Q: The target is a winged helix-turn-helix domain-containing protein from Bacillota, with this sequence: MCTAPVSLSKKYNGLDVNYFTRTVTDDKGDKIHLTAKEFDLLYFLSSHKGQVFTKEQIYENVWGYDNVPDASNLSSFIRKIRLKIEPYPDNPRYIITVWGVGYKFSGEEKP

The starting binder is an antibody Fv, with this sequence: VH: QITLKESGPTLVKPTQTLTLTCTVSGFSLTRYKVHWIRQPPGKALEWLGVITHNDEKRYNAAFMSRLTITKDNSKNQVVLTMNNMDPVDTATYYCARIDVRTDMLAYWGQGTLVTVSS VL: DIQMTQSPSSLSASVGDRVTITCKASQDIDGLLAWYQQKPGKAPKLLIYDVSNRYTGVPDRFSGSGYGTDFTFTISSLQPEDIATYFCQQSLDIISTFGQGTKLEIK

Predicted structure:
Amino acid sequence: MCTAPVSLSKKYNGLDVNYFTRTVTDDKGDKIHLTAKEFDLLYFLSSHKGQVFTKEQIYENVWGYDNVPDASNLSSFIRKIRLKIEPYPDNPRYIITVWGVGYKFSGEEKP
Amino acid sequence: QITLKESGPTLVKPTQTLTLTCTVSGFSLTRYKVHWIRQPPGKALEWLGVITHNDEKRYNAAFMSRLTITKDNSKNQVVLTMNNMDPVDTATYYCARIDVRTDMLAYWGQGTLVTVSS
Amino acid sequence: DIQMTQSPSSLSASVGDRVTITCKASQDIDGLLAWYQQKPGKAPKLLIYDVSNRYTGVPDRFSGSGYGTDFTFTISSLQPEDIATYFCQQSLDIISTFGQGTKLEIK
């Protein structure tokens, strides 16, 4: 029995995230191409809107214990996502740095 | 083309207030942060502070009691004000912006040397 | 604050030599390390970001490496135009801190 509910699509102001199709589209309907791990990270944070996660918590939840990257690359990974989804990457609206702590998702959800 | 340029007095007397203006071109202050950094002659660079697109400010704790950063988005100007200048504040002062592809300060003004002397 | 300690403070080498400069952070900085070149009277120029990535237009004789708190900057074959001061910067904290610099001279 295939159970892929359509309700896993989340709309934010300027961004539409679809878990089932693993796609992200902007408000013009154009696809934003993310790698598999970029999508996993975005989906993890957006699924826990407003919650701050440390670097270690993000690695554990997105990469798992056995696949933690050997480099301190999370910030570079976040930068790549921001360049793709943020209208103003220097002042992001979706993926927010909480300095000294980690990252959170703050996108304003739309009906 | 992204540019930043510092302007203001090159000589300030002890106890006076320094006011420097960073004039930017090729980007909007409603979209990007501007940083201030200084360099005493022969010494390391010192990060002073930053102003964000929505006027939030962060200052280096060593300077925050006498440092103010403001901006005027319509004039493309960011203003550094530092009170109670002392000869140890003699330095070249820079404004700078990150390149979002690196998150590092890649766009710098030419700098302005401010000498604090009687 | 995160302290950046750079070594050596000055260095003299011949054209064609391999030059190595090290930088040590007081804590792990998540690979948020840059290297800059600064010539007298000029603003710093970004050379390397994220430990090992060359910035746009930077010649491939410039390279970086490192992990955790220990970082290395290398010029593989020194050129006359490479006379400058070189310094590292961390950007993990919103308050960036810079190494004290290494003055590079050519014999």

Where on the target does it sit?

A: It spans a helical surface carrying K55, S75, R79 and L83, a loop running from Y88 to N91, and another loop bearing W99. I mark binder residues VH or VL, numbered sequentially along each chain rather than by an antibody scheme; unmarked residues are the target's. Every structure and every change in binding here is a prediction, not a measurement. Each candidate is built on and compared with the baseline, the best design so far.

Q: Is binding gained or reduced with VH D103Q?

A: Reduced, and greatly, in the prediction. VH D103, in CDR-H3, lies against R79 and forms a salt bridge with it. Glutamine is polar but uncharged, and the candidate cannot be placed on the target with confidence. An acidic side chain seems to suit this spot near the arginine, so the aspartate stays.

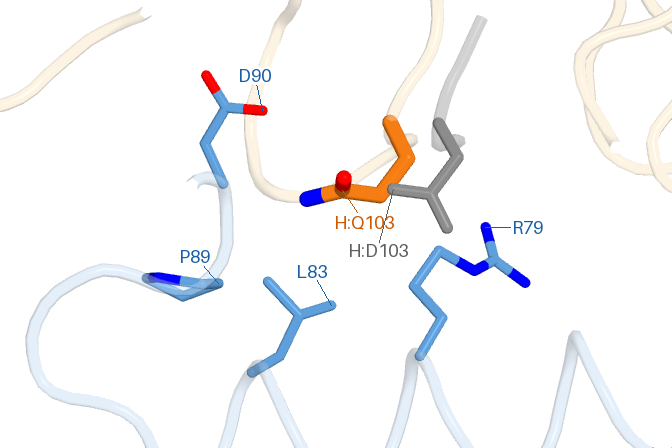
VH D103Q near R79, L83, P89 and D90, with the old side chain in gray, the new one in orange and target residues in blue. Here and below, any dashes link polar atoms that lie close in one sampled model; the text goes by what most predictions agree on, which may be fewer bonds.

Q: I need a binder at least as good as the baseline. Does VL D30Q + VL D50W clear that bar?

A: No, it is predicted to fall far short. VL D30 in CDR-L1 makes a salt bridge to K55 and a hydrogen bond to S75, while VL D50 in CDR-L2 pairs with R79. With both charges gone, no reliable pose emerges. Lost charge pairing is a plausible cause, though the tryptophan's bulk could also matter.

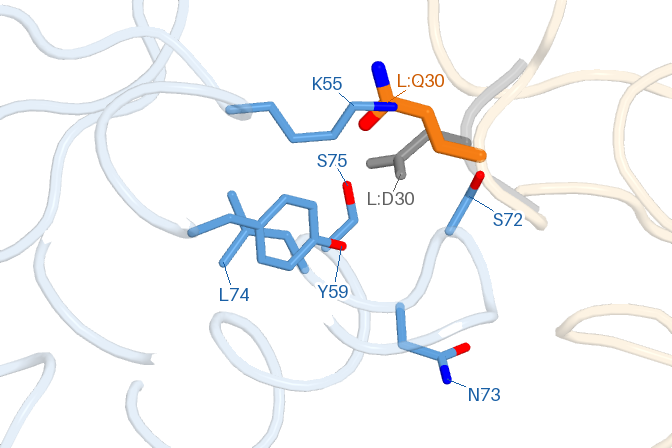
VL D30Q, laid onto the earlier design's pose, beside K55, N73 and S75.

Q: How does VH I98F + VL S91F change affinity for the target?

A: It is expected to lower it sharply. VH I98 in CDR-H3 rests against D90, and VL S91 in CDR-L3 has no steady contact with the target. With two phenylalanines, the binding mode becomes uncertain. There may be too little room for the rings, but neither swap can be blamed alone.

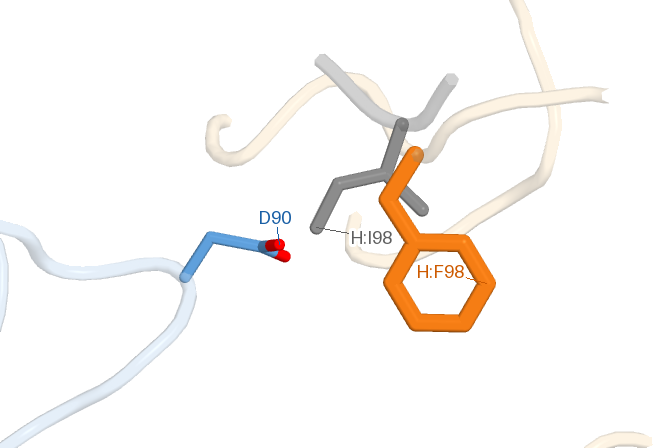
VH I98F next to the target's D90.

Q: Does VH Y32L + VH K33Y gain binding or lose it?

A: It loses a great deal of predicted binding. Both CDR-H1 residues engage D90: VH Y32 packs against it, and VH K33 holds it through a salt bridge and hydrogen bonds involving the backbones. The candidate has no dependable pose. Tyrosine cannot supply lysine's positive charge, which may be part of the reason.

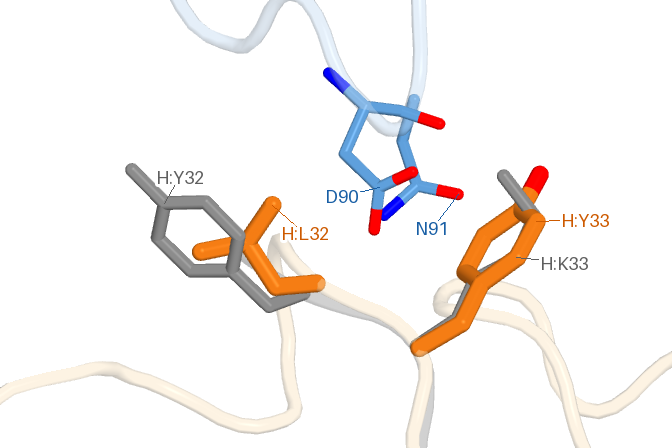
VH Y32L + VH K33Y, overlaid on the earlier design's pose, with D90 and N91.

Q: Does VH R31H + VL L33K at least match the baseline?

A: Yes, and it is predicted to surpass it by a wide margin. In CDR-H1, VH H31 leans on Y88 as the arginine does, and VL position 33 in CDR-L1 makes no steady target contact with either side chain. The new contacts lie elsewhere: the backbone of VH T30 hydrogen-bonds to N91, and VH T52 and VH R58 meet W99. That suggests the loops settle differently, though which swap is responsible is unclear. Both go into the new baseline.

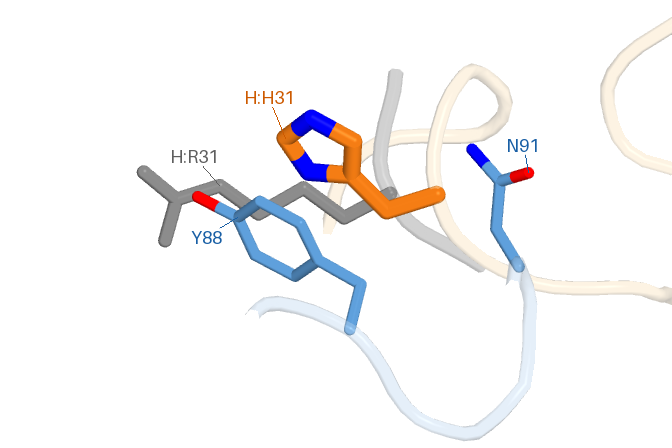
VH R31H beside Y88 and N91.

Q: What does VH H53N + VH R101L do to affinity?

A: The prediction is that it lowers it. VH N53 in CDR-H2 keeps the histidine's hydrogen bond and packing with N91. VH L101 in CDR-H3 keeps the backbone hydrogen bond to R79 and adds a hydrophobic contact with L83, while VH V100 loses touch with D90. This modest exchange of contacts does not clearly explain the drop, and neither swap is kept.

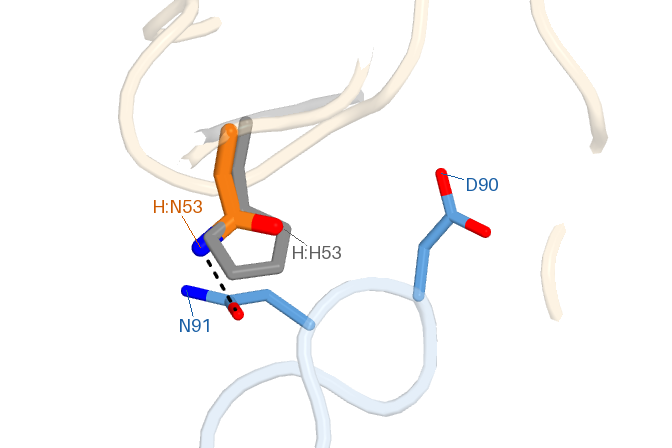
VH H53N with D90 and N91.

Q: Is binding gained or reduced with VH T52F + VL D93V?

A: Reduced, as modelled. VH T52 in CDR-H2 touches W99, but the larger phenylalanine finds no steady contact. In CDR-L3, VL V93 still sits against W99 but cannot make the aspartate's hydrogen bond to the G100 backbone. VL L92 picks up W99, while VH R58 lets go of it and VH T30 loses its bond to N91. The added hydrophobic surface apparently does not repay those losses.

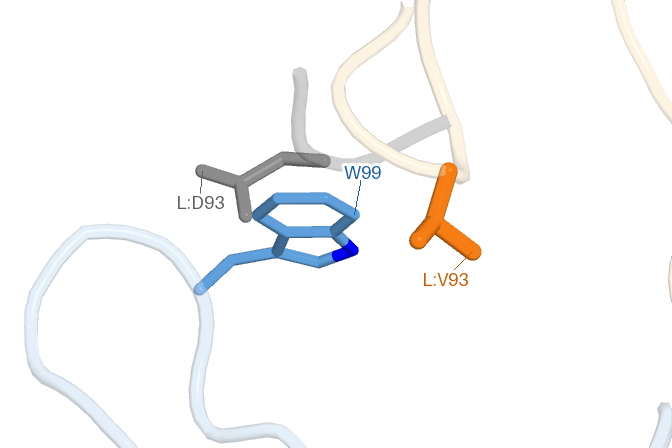
VL D93V beside W99, with the old binder laid onto the new pose.

Q: Is VH I98R + VL G31R at least as good as the baseline?

A: No, its computed binding is far weaker. VH R98 replaces the isoleucine's packing against D90 with a salt bridge. In CDR-L1, VL G31 only grazes N73, and VL R31 only grazes S72. The contacts alone do not account for so large a loss. Burying a long, charged side chain or replacing a flexible glycine may cost more than the salt bridge returns.

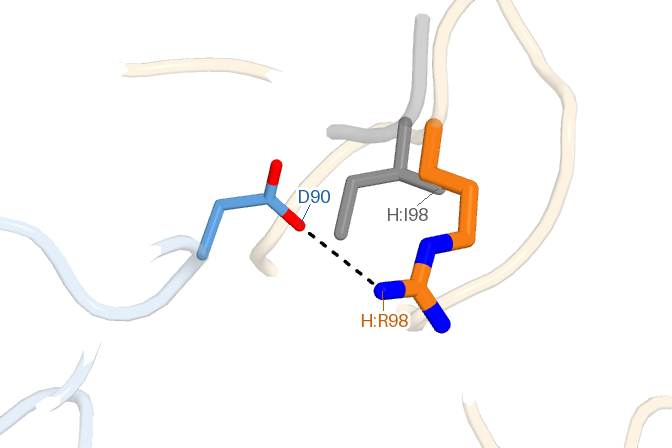
VH I98R next to D90.

Q: How does VH H53S change affinity?

A: It is expected to raise it. Serine stays against N91 but gives up the histidine's hydrogen bond, and the neighboring VH N54 now bonds to N91 instead. The smaller side chain may let CDR-H2 approach in a way that favors that neighbor. This swap is made alone, so it earns the credit, and it joins the baseline.

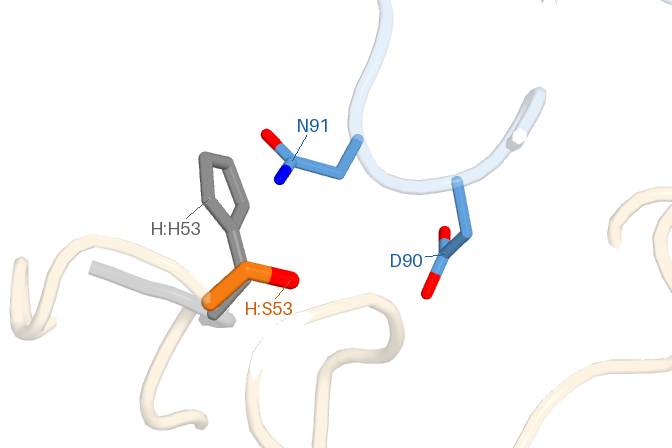
VH H53S near D90 and N91.

Q: Is binding gained or reduced with VH S53A + VL I94V?

A: Gained, according to the prediction. VH A53 still contacts N91, and VL V94 in CDR-L3 still contacts W99, each with a slightly smaller side chain. VH D103 loses its salt bridge to R79 but remains against it, so that bridge appears dispensable in this setting. A closer fit is possible, but the contacts show no clear reason for the gain. Both swaps carry forward.

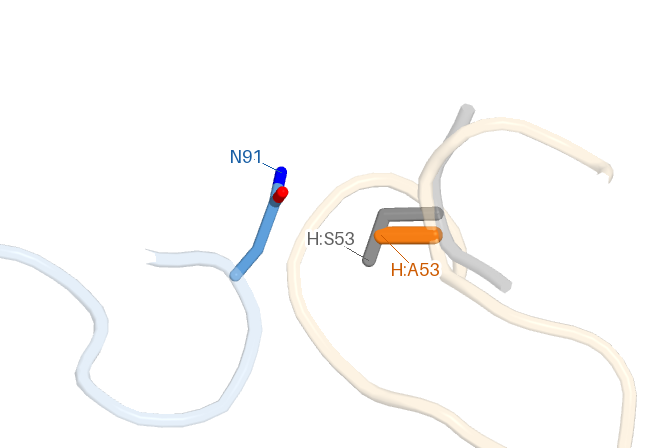
VH S53A beside N91.

Q: Does VH I98H + VL L32H hold up against this baseline?

A: No, it is predicted to fall short. VH H98 hardly reaches D90, where isoleucine packs against it. VL L32 in CDR-L1 covers both S75 and S76, but histidine meets only S75. VH V100 regains contact with D90, yet VH D103 also comes close to D90, putting like charges together. Looser packing and that repulsion could both contribute.

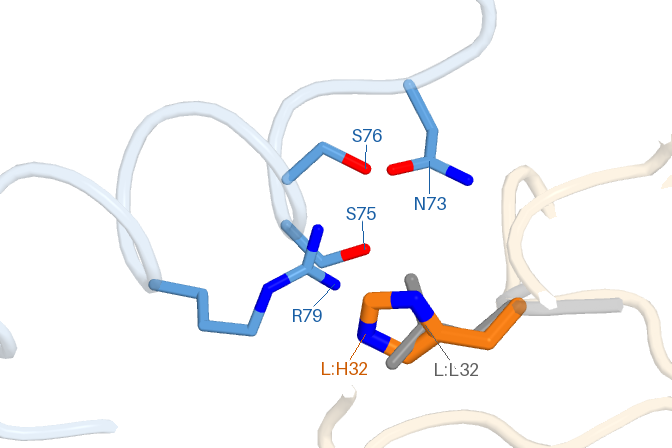
VL L32H among N73, S75, S76 and R79.

Q: What happens to affinity with VH R101K?

A: Predicted affinity is about unchanged. This position hydrogen-bonds to R79 through its backbone, which lysine does just as arginine does, and the positive charge is conserved too. The particular shape of arginine seems unnecessary here, but with nothing gained, the baseline keeps it.

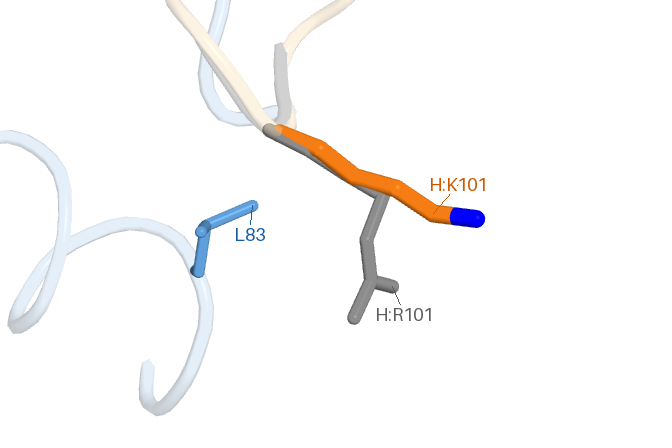
VH R101K near L83.

Q: Is binding gained or reduced with VH D103E?

A: Neither; it is computed to be about the same. Glutamate lies against R79 as aspartate does. Glutamine, of similar size but neutral, fares far worse in the starting design, which suggests that charge matters more than length here, although the backgrounds differ. VH D103 remains.

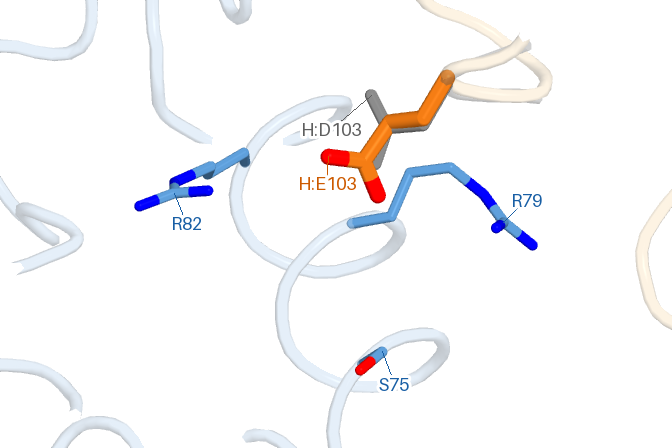
VH D103E with S75, R79 and R82.

Q: Does VH Y32D + VL D93R clear the bar set by the baseline?

A: No, the prediction puts it far below, with no trustworthy pose. VH Y32D replaces a ring resting on D90 with a negative charge that could repel it. VL D93R reverses the charge of a residue that touches W99 and accepts a hydrogen bond from the G100 backbone. Either could disrupt the interface.

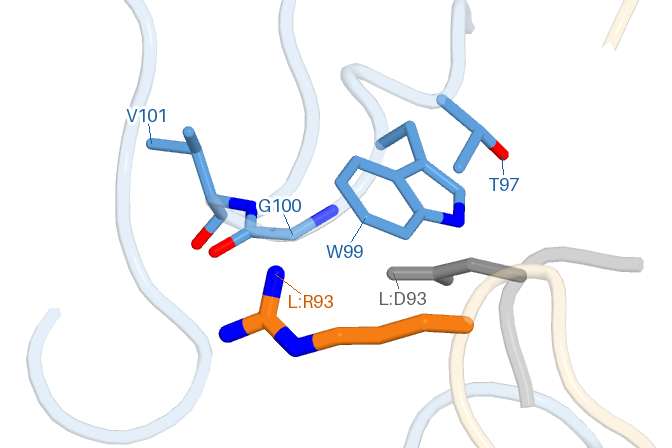
VL D93R, placed on the earlier design's pose, near T97, W99, G100 and V101.

Q: How does VH N54K + VH E56K change affinity?

A: It is expected to lower it greatly. VH N54 hydrogen-bonds to N91, whereas lysine merely brushes N91 and P92. VH position 56 has no steady target contact either way. Over in CDR-H3, VH T102 loses its backbone hydrogen bond to R79. The lost bonds may explain the result, as may the strong shift toward positive charge in CDR-H2.

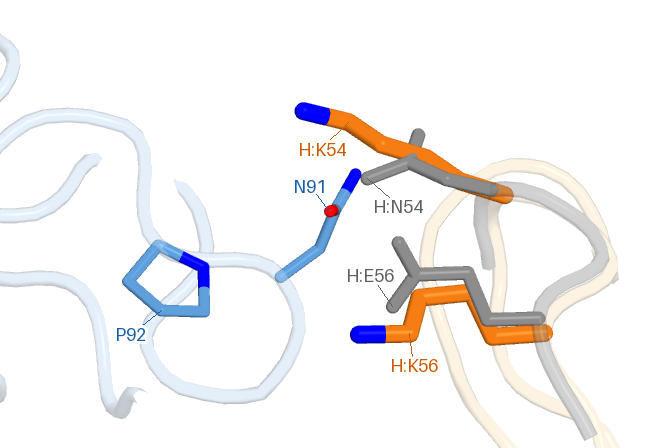
VH N54K + VH E56K with N91 and P92.

Q: Does binding rise or fall with VL D93F?

A: Modelled binding falls. Phenylalanine settles against T97 and G100, giving up the aspartate's contact with W99 and its hydrogen bond to the G100 backbone. This swap isolates the position, and it suggests that a small hydrogen-bond acceptor is worth more here than a large nonpolar surface. The candidates carrying valine or arginine at this spot are consistent with that reading.

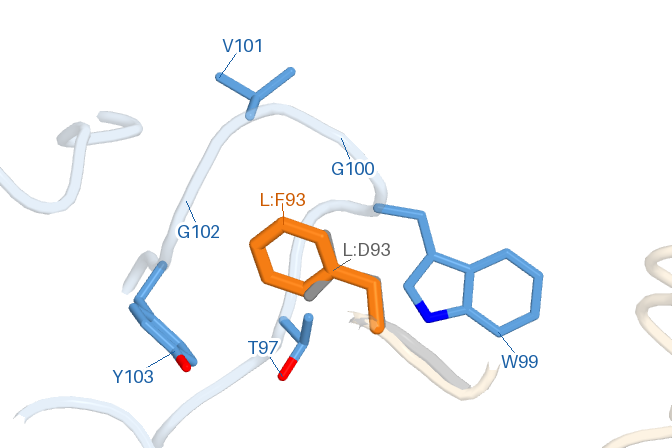
VL D93F beside T97, W99 and G100.

Q: Is VL L32I at least as good as the baseline?

A: Yes, it is predicted to roughly match it. Isoleucine keeps the contact with S75 and drops the one with S76, apparently at little cost. That hints that losing S76 is not, by itself, what hurts the earlier candidate with histidine here. The baseline retains leucine.

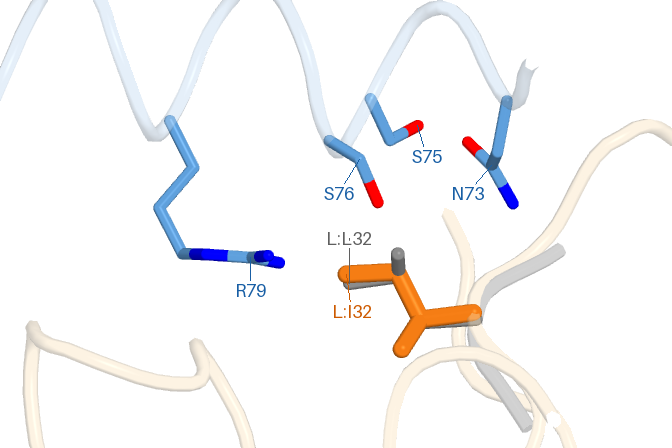
VL L32I near N73, S75, S76 and R79.

Q: How does VH K33Y + VH R101Y affect affinity?

A: Predicted affinity drops steeply, and the complex has no well-defined pose. In the baseline, VH K33 grips D90 through packing, hydrogen bonds and a salt bridge, while VH R101 offers R79 a backbone bond. Both candidates with VH K33Y fare very badly, which points toward the lysine, though that swap is never made alone.

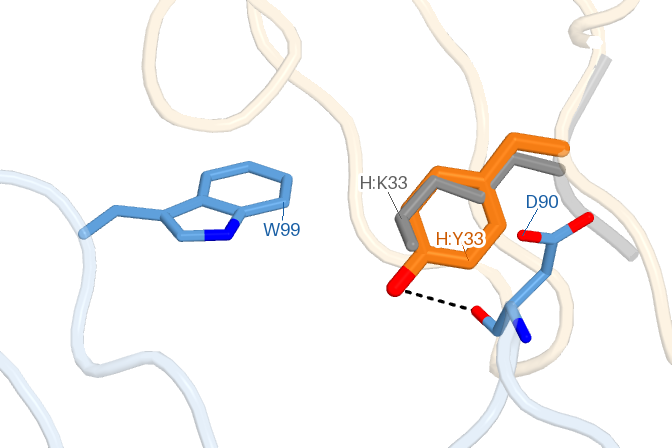
VH K33Y with D90 and W99.

Q: Which design comes out best overall?

A: The one carrying VH R31H + VH H53A + VL L33K + VL I94V relative to the start. It is predicted to bind far better than the starting design, with a confidently modelled interface. Its sequence is: VH: QITLKESGPTLVKPTQTLTLTCTVSGFSLTHYKVHWIRQPPGKALEWLGVITANDEKRYNAAFMSRLTITKDNSKNQVVLTMNNMDPVDTATYYCARIDVRTDMLAYWGQGTLVTVSS VL: DIQMTQSPSSLSASVGDRVTITCKASQDIDGLKAWYQQKPGKAPKLLIYDVSNRYTGVPDRFSGSGYGTDFTFTISSLQPEDIATYFCQQSLDVISTFGQGTKLEIK

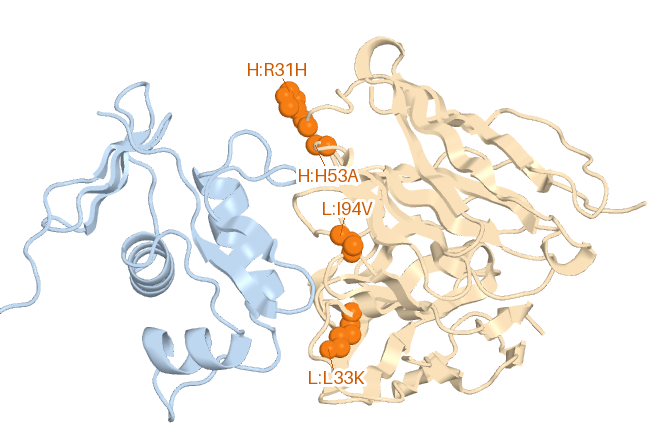
The whole final complex, with the target in pale blue, the binder in pale orange and the side chains that differ from the start as orange spheres.

Q: What does this target want from a binder?

A: At the loop from Y88 to N91, the predictions favor a positive VH K33 paired with D90, flanked by aromatic VH Y32 and aliphatic VH I98, with VH H31 against Y88. At N91 they favor a small residue at VH position 53 beside a hydrogen-bonding VH N54.

On the helical surface, they favor acids facing the basic residues: VL D30 at K55, and VL D50 and either aspartate or glutamate at VH position 103 near R79. VH R101 and VH T102 add backbone bonds to R79, VH V100 covers L83 and P89, and leucine or isoleucine serves at VL position 32 against S75. At W99 and G100, they favor a compact VL V94 and the hydrogen-bonding VL D93.

They argue against removing those charges, making CDR-H2 more positive, or putting aromatic rings in place of polar contact residues. Candidates with a bulkier residue at VH position 98 also fare worse, even with a new salt bridge. Many of these lessons rest on paired swaps, so the firmest predicted preferences are a small side chain at VH position 53, an acid at VH position 103 and aspartate at VL position 93.